The surface this nanobody covered on the Rhodobacter phage tail assembly chaperone was mostly helical: a hydrophobic patch with charged residues at its rim, leading into a glutamate-rich tail. All structures and binding outcomes described here were predicted by computation, and none was measured.

Target sequence: MSRRGEGEAAFTFKGADYRLVIDFNALADFEDQIGENAFARLDRSLDVPLTAVEQRAFLWAALRDQHPQIDLRAAGKMVKAGRLAFRAALASFLAEPETGEEEEEEEGAGESGGGK

Starting nanobody: QVQLVESGGGLVQAGGSLRLSCAASGFTVIKYLMHWYRQAPGKEREWVAAISRYEDDTHYADSVKGRFTISRDNAKNTVYLQMNSLKPEDTAVYYCNVYRRRGPIDLESYWGQGTQVTVSS

A model of the two together, with the target as the first chain:
């Protein structure tokens, strides 16, 4: 079943809306920038945090499907604003929410975190 | 409880074939992007192959493309790696891997214990 929204998320930067798309094309674009397989690099990122070059490359790659005019430097300016949306897109690319997991986590993450 | 159990490794001569299995429990494999990785002694773990959620889109590292095939049997909740035309450089411990969501942006990574593949010249 083709799932609209799989690997997708959105964020706002300077009043404009941007849509991220993580798919195998986005991973290939990232790999072209860093010279390493994307899954291998992400797995290693817990031990060796992504560099600034890598973070903007990932965000840039995720922007290309919907915003092909944005270049690497422009994407770099958006990294902080887009990081949560990028993580959400990556999570929805990798896994479908479980029943209950979707309800619990989507609602709780936004609301319980806001109070602090 | 998420578990991944790899099997099917062994010793094989160059040019031979092996079929690895990754039996999963605690989740339904078709709902997740499933991966194979491998790690040779003294080297970093490297990604080998992936199979997409629900669809049969498969992806491979350049070093194994054309020789390895990832597949899935949903009735058995199992992922396979068919390895043909094996070379000594394929010698490694092979792991299956899955990321599960624990929130809209939170992921946890799960790994099996691995199965040893040794390819002799």
């Amino acid at each position: 079943m083709s799932r609209r929204g799989e690997g997708e998320a959105a964020f706002t930067f300077k009043g404009a809306d941007y849509r991220l798309v993580i798919d195998f094309n986005a991973l290939a674009d990232f790999e072209d920038q860093i010279g390493e397989n994307a899954f291998a690099r992400l797995d290693r990122s817990l031990d060796v945090p992504l560099t600034a070059v890598e973070q903007r490359a990932f965000l840039w790659a995720a922007l290309r499907d919907q915003h092909p005019q944005i270049d690497l430097r422009a994407a770099g300016k958006m990294v902080k604003a887009g990081r949560l949306a990028f993580r959400a897109a990556l999570a929805s690319f990798l896994a479908e929410p479980e029943t209950g997991e979707e309800e619990e986590e989507e609602e709780g993450a936004g609301e319980s975190g806001g109070g602090k | 409880q998420v578990q991944l159990v790899e099997s099917g490794g062994g010793l094989v001569q160059a040019g031979g074939s092996l079929r690895l299995s990754c039996a999963a429990s605690g989740f339904t494999v078709i709902k997740y992007l499933m991966h194979w990785y491998r790690q040779a002694p003294g080297k970093e773990r490297e990604w080998v192959a992936a199979i997409s959620r629900y669809e049969d889109d498969t992806h491979y590292a350049d070093s194994v493309k054309g020789r390895f095939t990832i597949s899935r049997d949903n009735a058995k909740n199992t992922v396979y790696l068919q390895m043909n035309s094996l070379k000594p450089e394929d010698t490694a411990v092979y792991y299956c891997n899955v990321y599960r969501r624990r929130g809209p942006i939170d992921l946890e990574s799960y790994w099996g214990q691995g199965t040893q593949v040794t390819v002799s010249s």

Numbering is sequential along each chain, with no antibody scheme. Each design was made from the best one so far, called the parent.

Design 1 was Y54F/R101G/G103S. In CDR2, Y54 touched target R3 and hydrogen-bonded to E96. In CDR3, R101 lay against target A91, S92, A95 and P97, while G103 had no steady contact. The variant's predicted affinity was far lower than the parent's, and it could not be placed reliably on the target. Losing the long side chain at 101 was a plausible cause, though it was not tested alone.

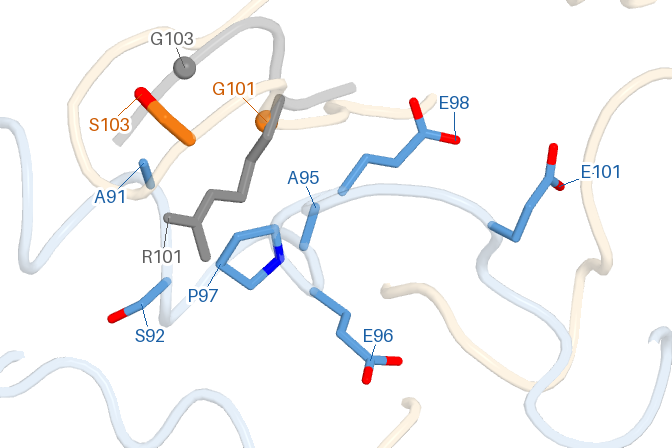
R101G and G103S near target A91, S92, A95 and P97, with old side chains gray, new ones orange and target residues blue. Each close-up shows one of several predicted models, with close polar atoms joined by dashes; the discussion ignores those that don't recur across predictions.

Design 2, Y54Q, replaced only the tyrosine that touched target R3 and E96. Predicted binding afterwards was about the same, so the parent stayed. Q54 made no lasting contact, while binder R100 gained a salt bridge to target E98. The tyrosine's contacts seemed dispensable or easily offset.

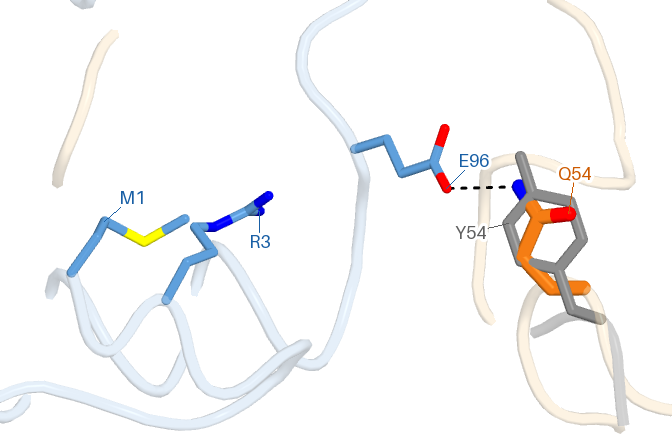
Y54Q with target M1, R3 and E96.

Design 3 was Y99D/R102W, both in CDR3. Y99 rested on target L94, and R102 had no regular partner. According to the structural model, the pair greatly decreased binding, leaving no trustworthy pose. Putting a carboxylate beside a leucine probably cost hydrophobic packing, although the tryptophan may have contributed.

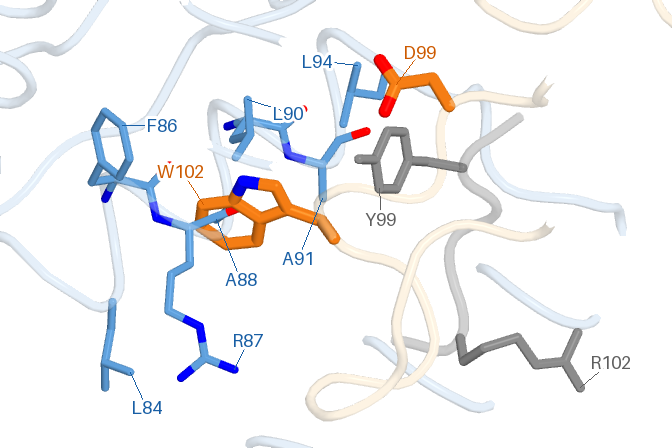
Y99D and R102W laid onto the parent's pose, with target R87, L90, A91 and L94.

Design 4 was R102N/G103H/I105E. Of these CDR3 residues, only I105 had steady contacts, with target R87 and A88. Computed affinity was similar to the parent's, and nothing was kept. E105 lay against target L84 and R87, while N102 and H103 stayed free. An acid near an arginine might look attractive, but no salt bridge appeared.

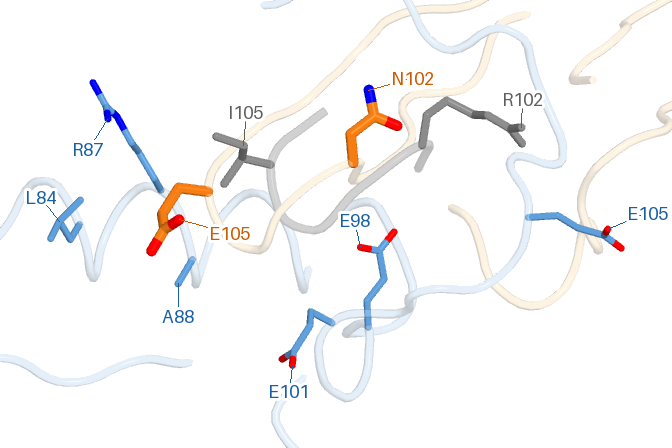
I105E and R102N with target L84, R87 and A88.

Design 5, P104I, changed a CDR3 proline that only grazed target A88 and A91. Binding was expected to be about the same, and the proline stayed. I104 touched target E104, and binder R100 paired with target E98. Such contacts with a probably flexible tail may have been worth little.

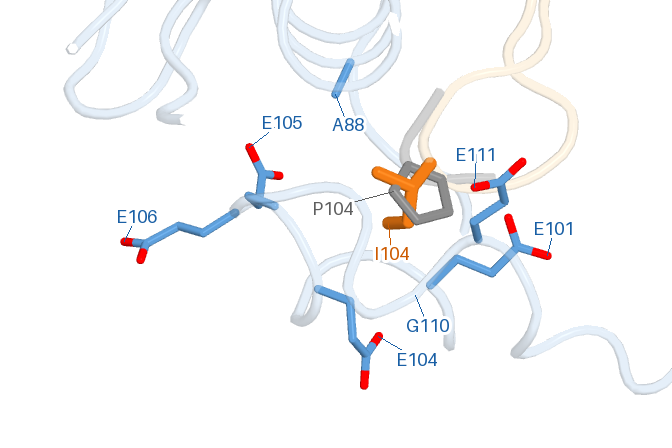
P104I with target A88, E101 and E104.

Design 6 was L33Y/Y54R/R102K. In CDR1, L33 sat among target F24, F39, F93 and L94, with a backbone hydrogen bond to L94. Y54 touched target R3 and E96, and binder R102 was free. In the model, these substitutions left binding essentially unaffected, and they were dropped. Y33 kept the leucine's contacts except target F24, and R54 only brushed target E96. The hydrophobic patch apparently accepted an aromatic ring too.

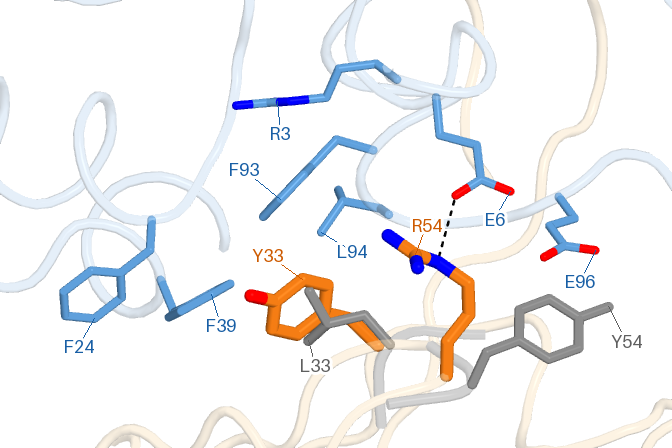
L33Y and Y54R with target F24, F39, F93, L94 and E96.

Design 7 was R101K/L107V. R101 lay along target A91, S92, A95 and P97, and L107, also in CDR3, met target L90, A91 and L94. Predicted affinity was far higher, and this became the parent. K101 formed a salt bridge with target E96 while keeping A91, S92 and A95, and V107 touched target A91, L94 and A95. The nanobody shifted, giving up some CDR1 contacts, including the backbone bond from L33 to target L94. The new charge pair and smaller hydrophobe may have seated CDR3 better, but their contributions could not be separated.

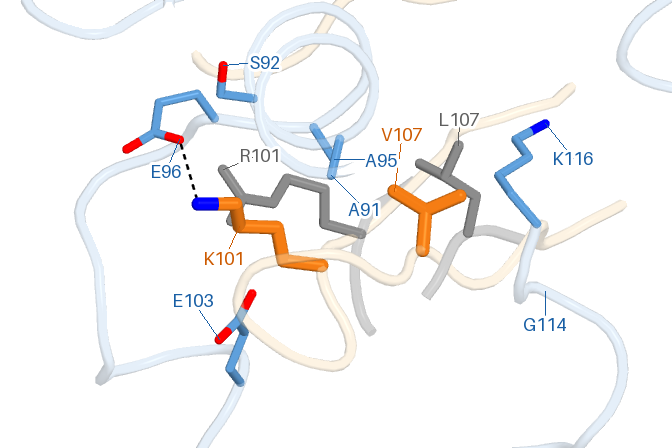
R101K and L107V with target A91, S92, A95 and E96.

Design 8, K101L, removed the lysine that touched target A91, S92 and A95 and paired with E96. Modelled binding was weaker, so the lysine stayed. The pose moved, L101 settled against target R87, L90 and A91, and framework W47 lost target N37 and A40. Leucine cannot form a salt bridge, which suggested that the lysine's charge helped hold the parent's arrangement.

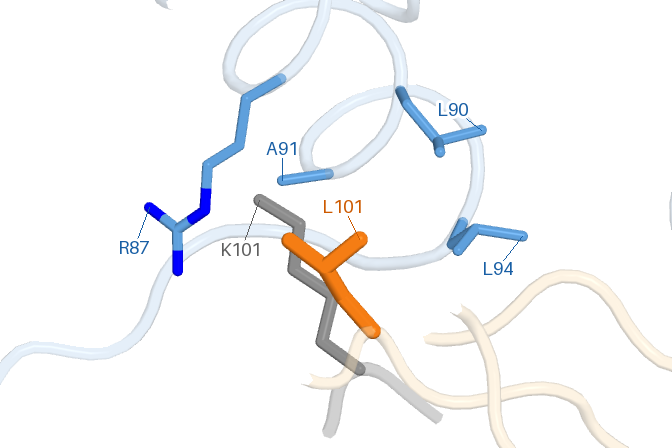
K101L, with the parent laid onto the new pose beside target R87, L90, A91 and L94.

Design 9, R100Y, changed a CDR3 arginine that scarcely reached target A95. According to the structural model, it decreased binding sharply, and it was discarded. Y100 only skimmed target A95 and E101, and the nanobody shifted. Direct contacts did not explain so large a loss, though positive charge near the acidic tail may have mattered.

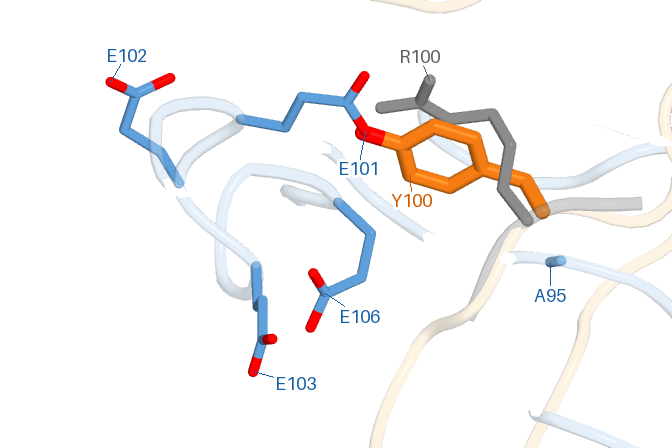
R100Y with target A95, E101, E102 and E103.

Design 10 was Y99L/D106I/E108N, all in CDR3. Y99 touched target L94, D106 formed a salt bridge with target R87, and E108 had no stable partner. Computed affinity was far below the parent's, with no dependable pose. Losing the aromatic ring, the salt bridge or both could have accounted for it.

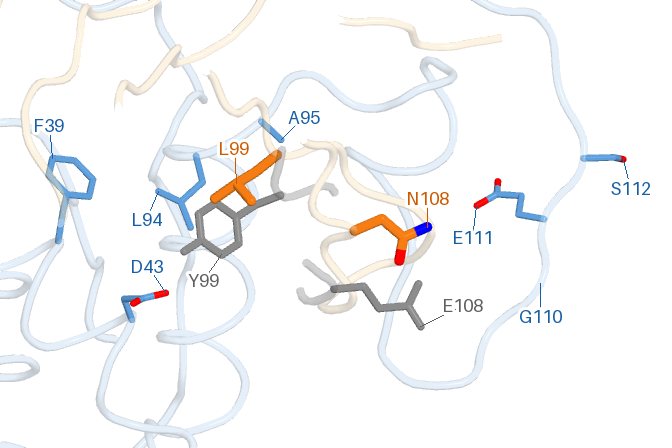
Y99L and E108N with target F39, D43, L94 and A95.

Design 11, Y54P, replaced a tyrosine that by now only brushed target R3. Predicted binding was stronger, and the proline was carried forward. P54 rested against target E98. That contact may have helped, as may a change in the shape of the CDR2 turn or the removal of a bulky, underused ring.

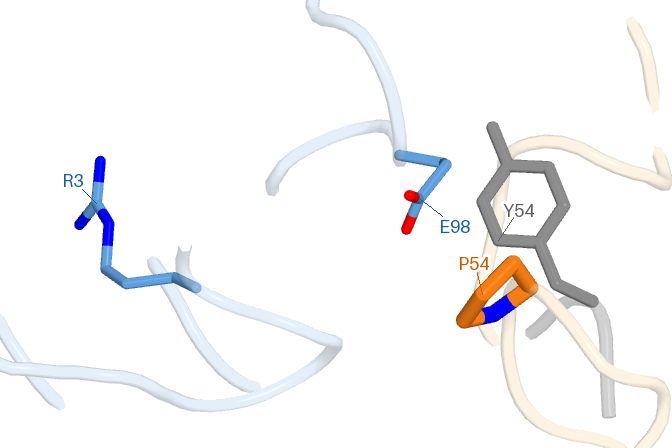
Y54P with target R3 and E98.

Design 12 was H59M/Y99N/V107W. H59 in CDR2 touched target F24, Y99 covered target L94 and A95, and V107 met target A91 and A95. The model indicated that these substitutions greatly decreased binding, and it gave no reliable pose. Tryptophan may have been too large for the valine's place, and asparagine too polar for the tyrosine's, but neither was isolated.

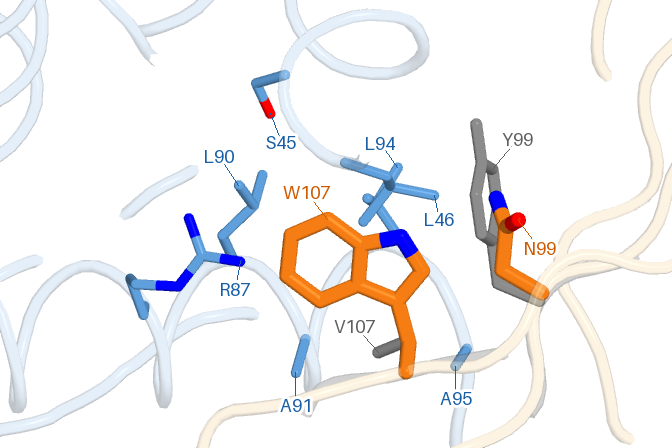
V107W and Y99N with target A91, L94 and A95.

Design 13 was S52E/P54G/G103S. S52 in CDR2 barely reached target F24, P54 touched target E98, and G103 was free. Predicted affinity was higher, making this the new parent. E52 lay against target F24, while G54 and S103 had no steady contacts. Glutamate's longer carbon chain may have reached the ring better, though the gain belonged to the trio. The proline's contact was evidently not essential.

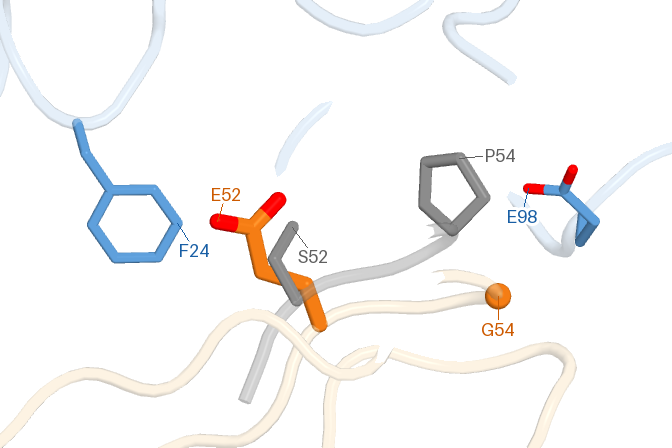
S52E and P54G with target F24 and E98.

Design 14 was K101L/R102K/D106G. K101 touched target A95 and paired with E96, D106 paired with target R87, and R102 had no lasting contact. Binding was expected to be much weaker, and the parent stood. In a shifted pose, L101 again moved to target R87, L90 and A91, K102 touched target L46, and G106 made only glancing contacts. Removing both salt bridges probably left CDR3 poorly anchored.

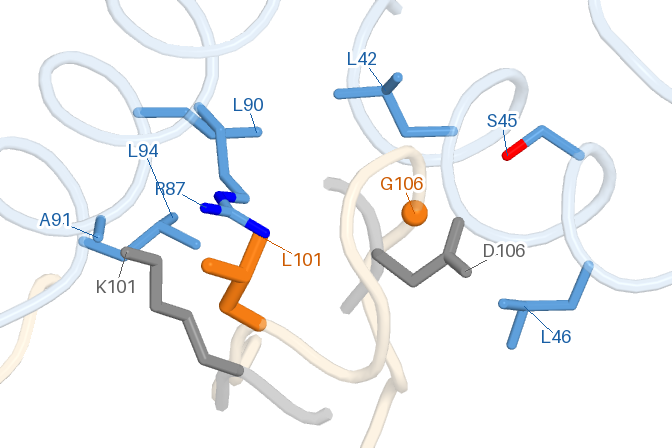
K101L and D106G, with the parent laid onto the new pose beside target L46, R87, L90 and A91.

Design 15, Y32F, took the hydroxyl from a CDR1 tyrosine that lay on target P97 and hydrogen-bonded to E103. In the model this left binding about unchanged, and the tyrosine stayed. F32 still touched target P97, so the hydrogen bond seemed to add little, as is common where water competes.

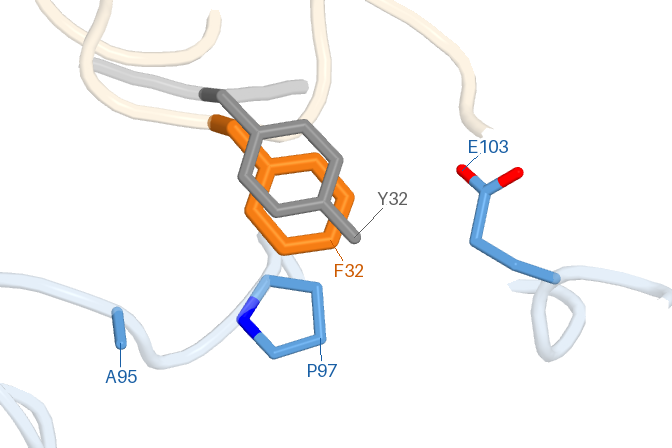
Y32F with target A95, P97 and E103.

Design 16 was H35I/H59Y. H35 in CDR1 touched target F39, and H59 touched target F24. Predicted affinity was far lower than the parent's. Both new residues kept those partners, but the pose shifted, and binder L33, Y37 and E52 lost target F39, D43 and F24, respectively. The new shapes may have displaced their neighbours, a cost that fresh contacts elsewhere apparently did not repay.

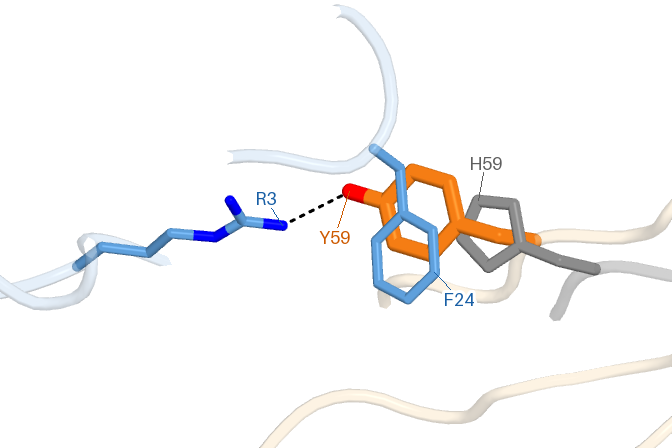
H59Y with target R3 and F24.

The best design overall was design 13, which carried S52E/Y54G/R101K/G103S/L107V and was predicted to bind far better than the start, with a confidently modelled interface.

Final sequence: QVQLVESGGGLVQAGGSLRLSCAASGFTVIKYLMHWYRQAPGKEREWVAAIERGEDDTHYADSVKGRFTISRDNAKNTVYLQMNSLKPEDTAVYYCNVYRKRSPIDVESYWGQGTQVTVSS

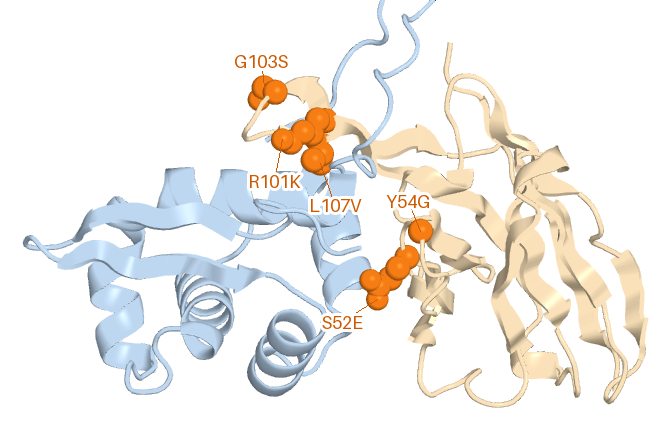
The whole final complex, with the target pale blue, the binder pale orange and side chains that differ from the start as orange spheres.

For this target, the predictions favored a CDR3 with hydrophobic contacts flanked by charge pairs. Binder Y99 and a compact V107 covered target A91, L94 and A95, while K101 paired with target E96 and D106 with target R87. Arginine was strongly preferred to tyrosine at binder position 100, despite little direct contact.

The target's F39 was surrounded by binder L33, H35, Y37 and W47, and its F24 was met by binder E52 and H59. Binder R45 and R53 formed salt bridges with target D43 and E6, though neither was varied. Proline or glycine at binder position 54 featured in improved designs, and positions 32, 33 and 102 through 105 tolerated some changes.

The predictions argued against removing the positive charge at 100 or 101. Every design that replaced Y99, D106, H35 or H59, or put tryptophan at 107, also fared far worse, although those substitutions always came with others, so the blame remained shared.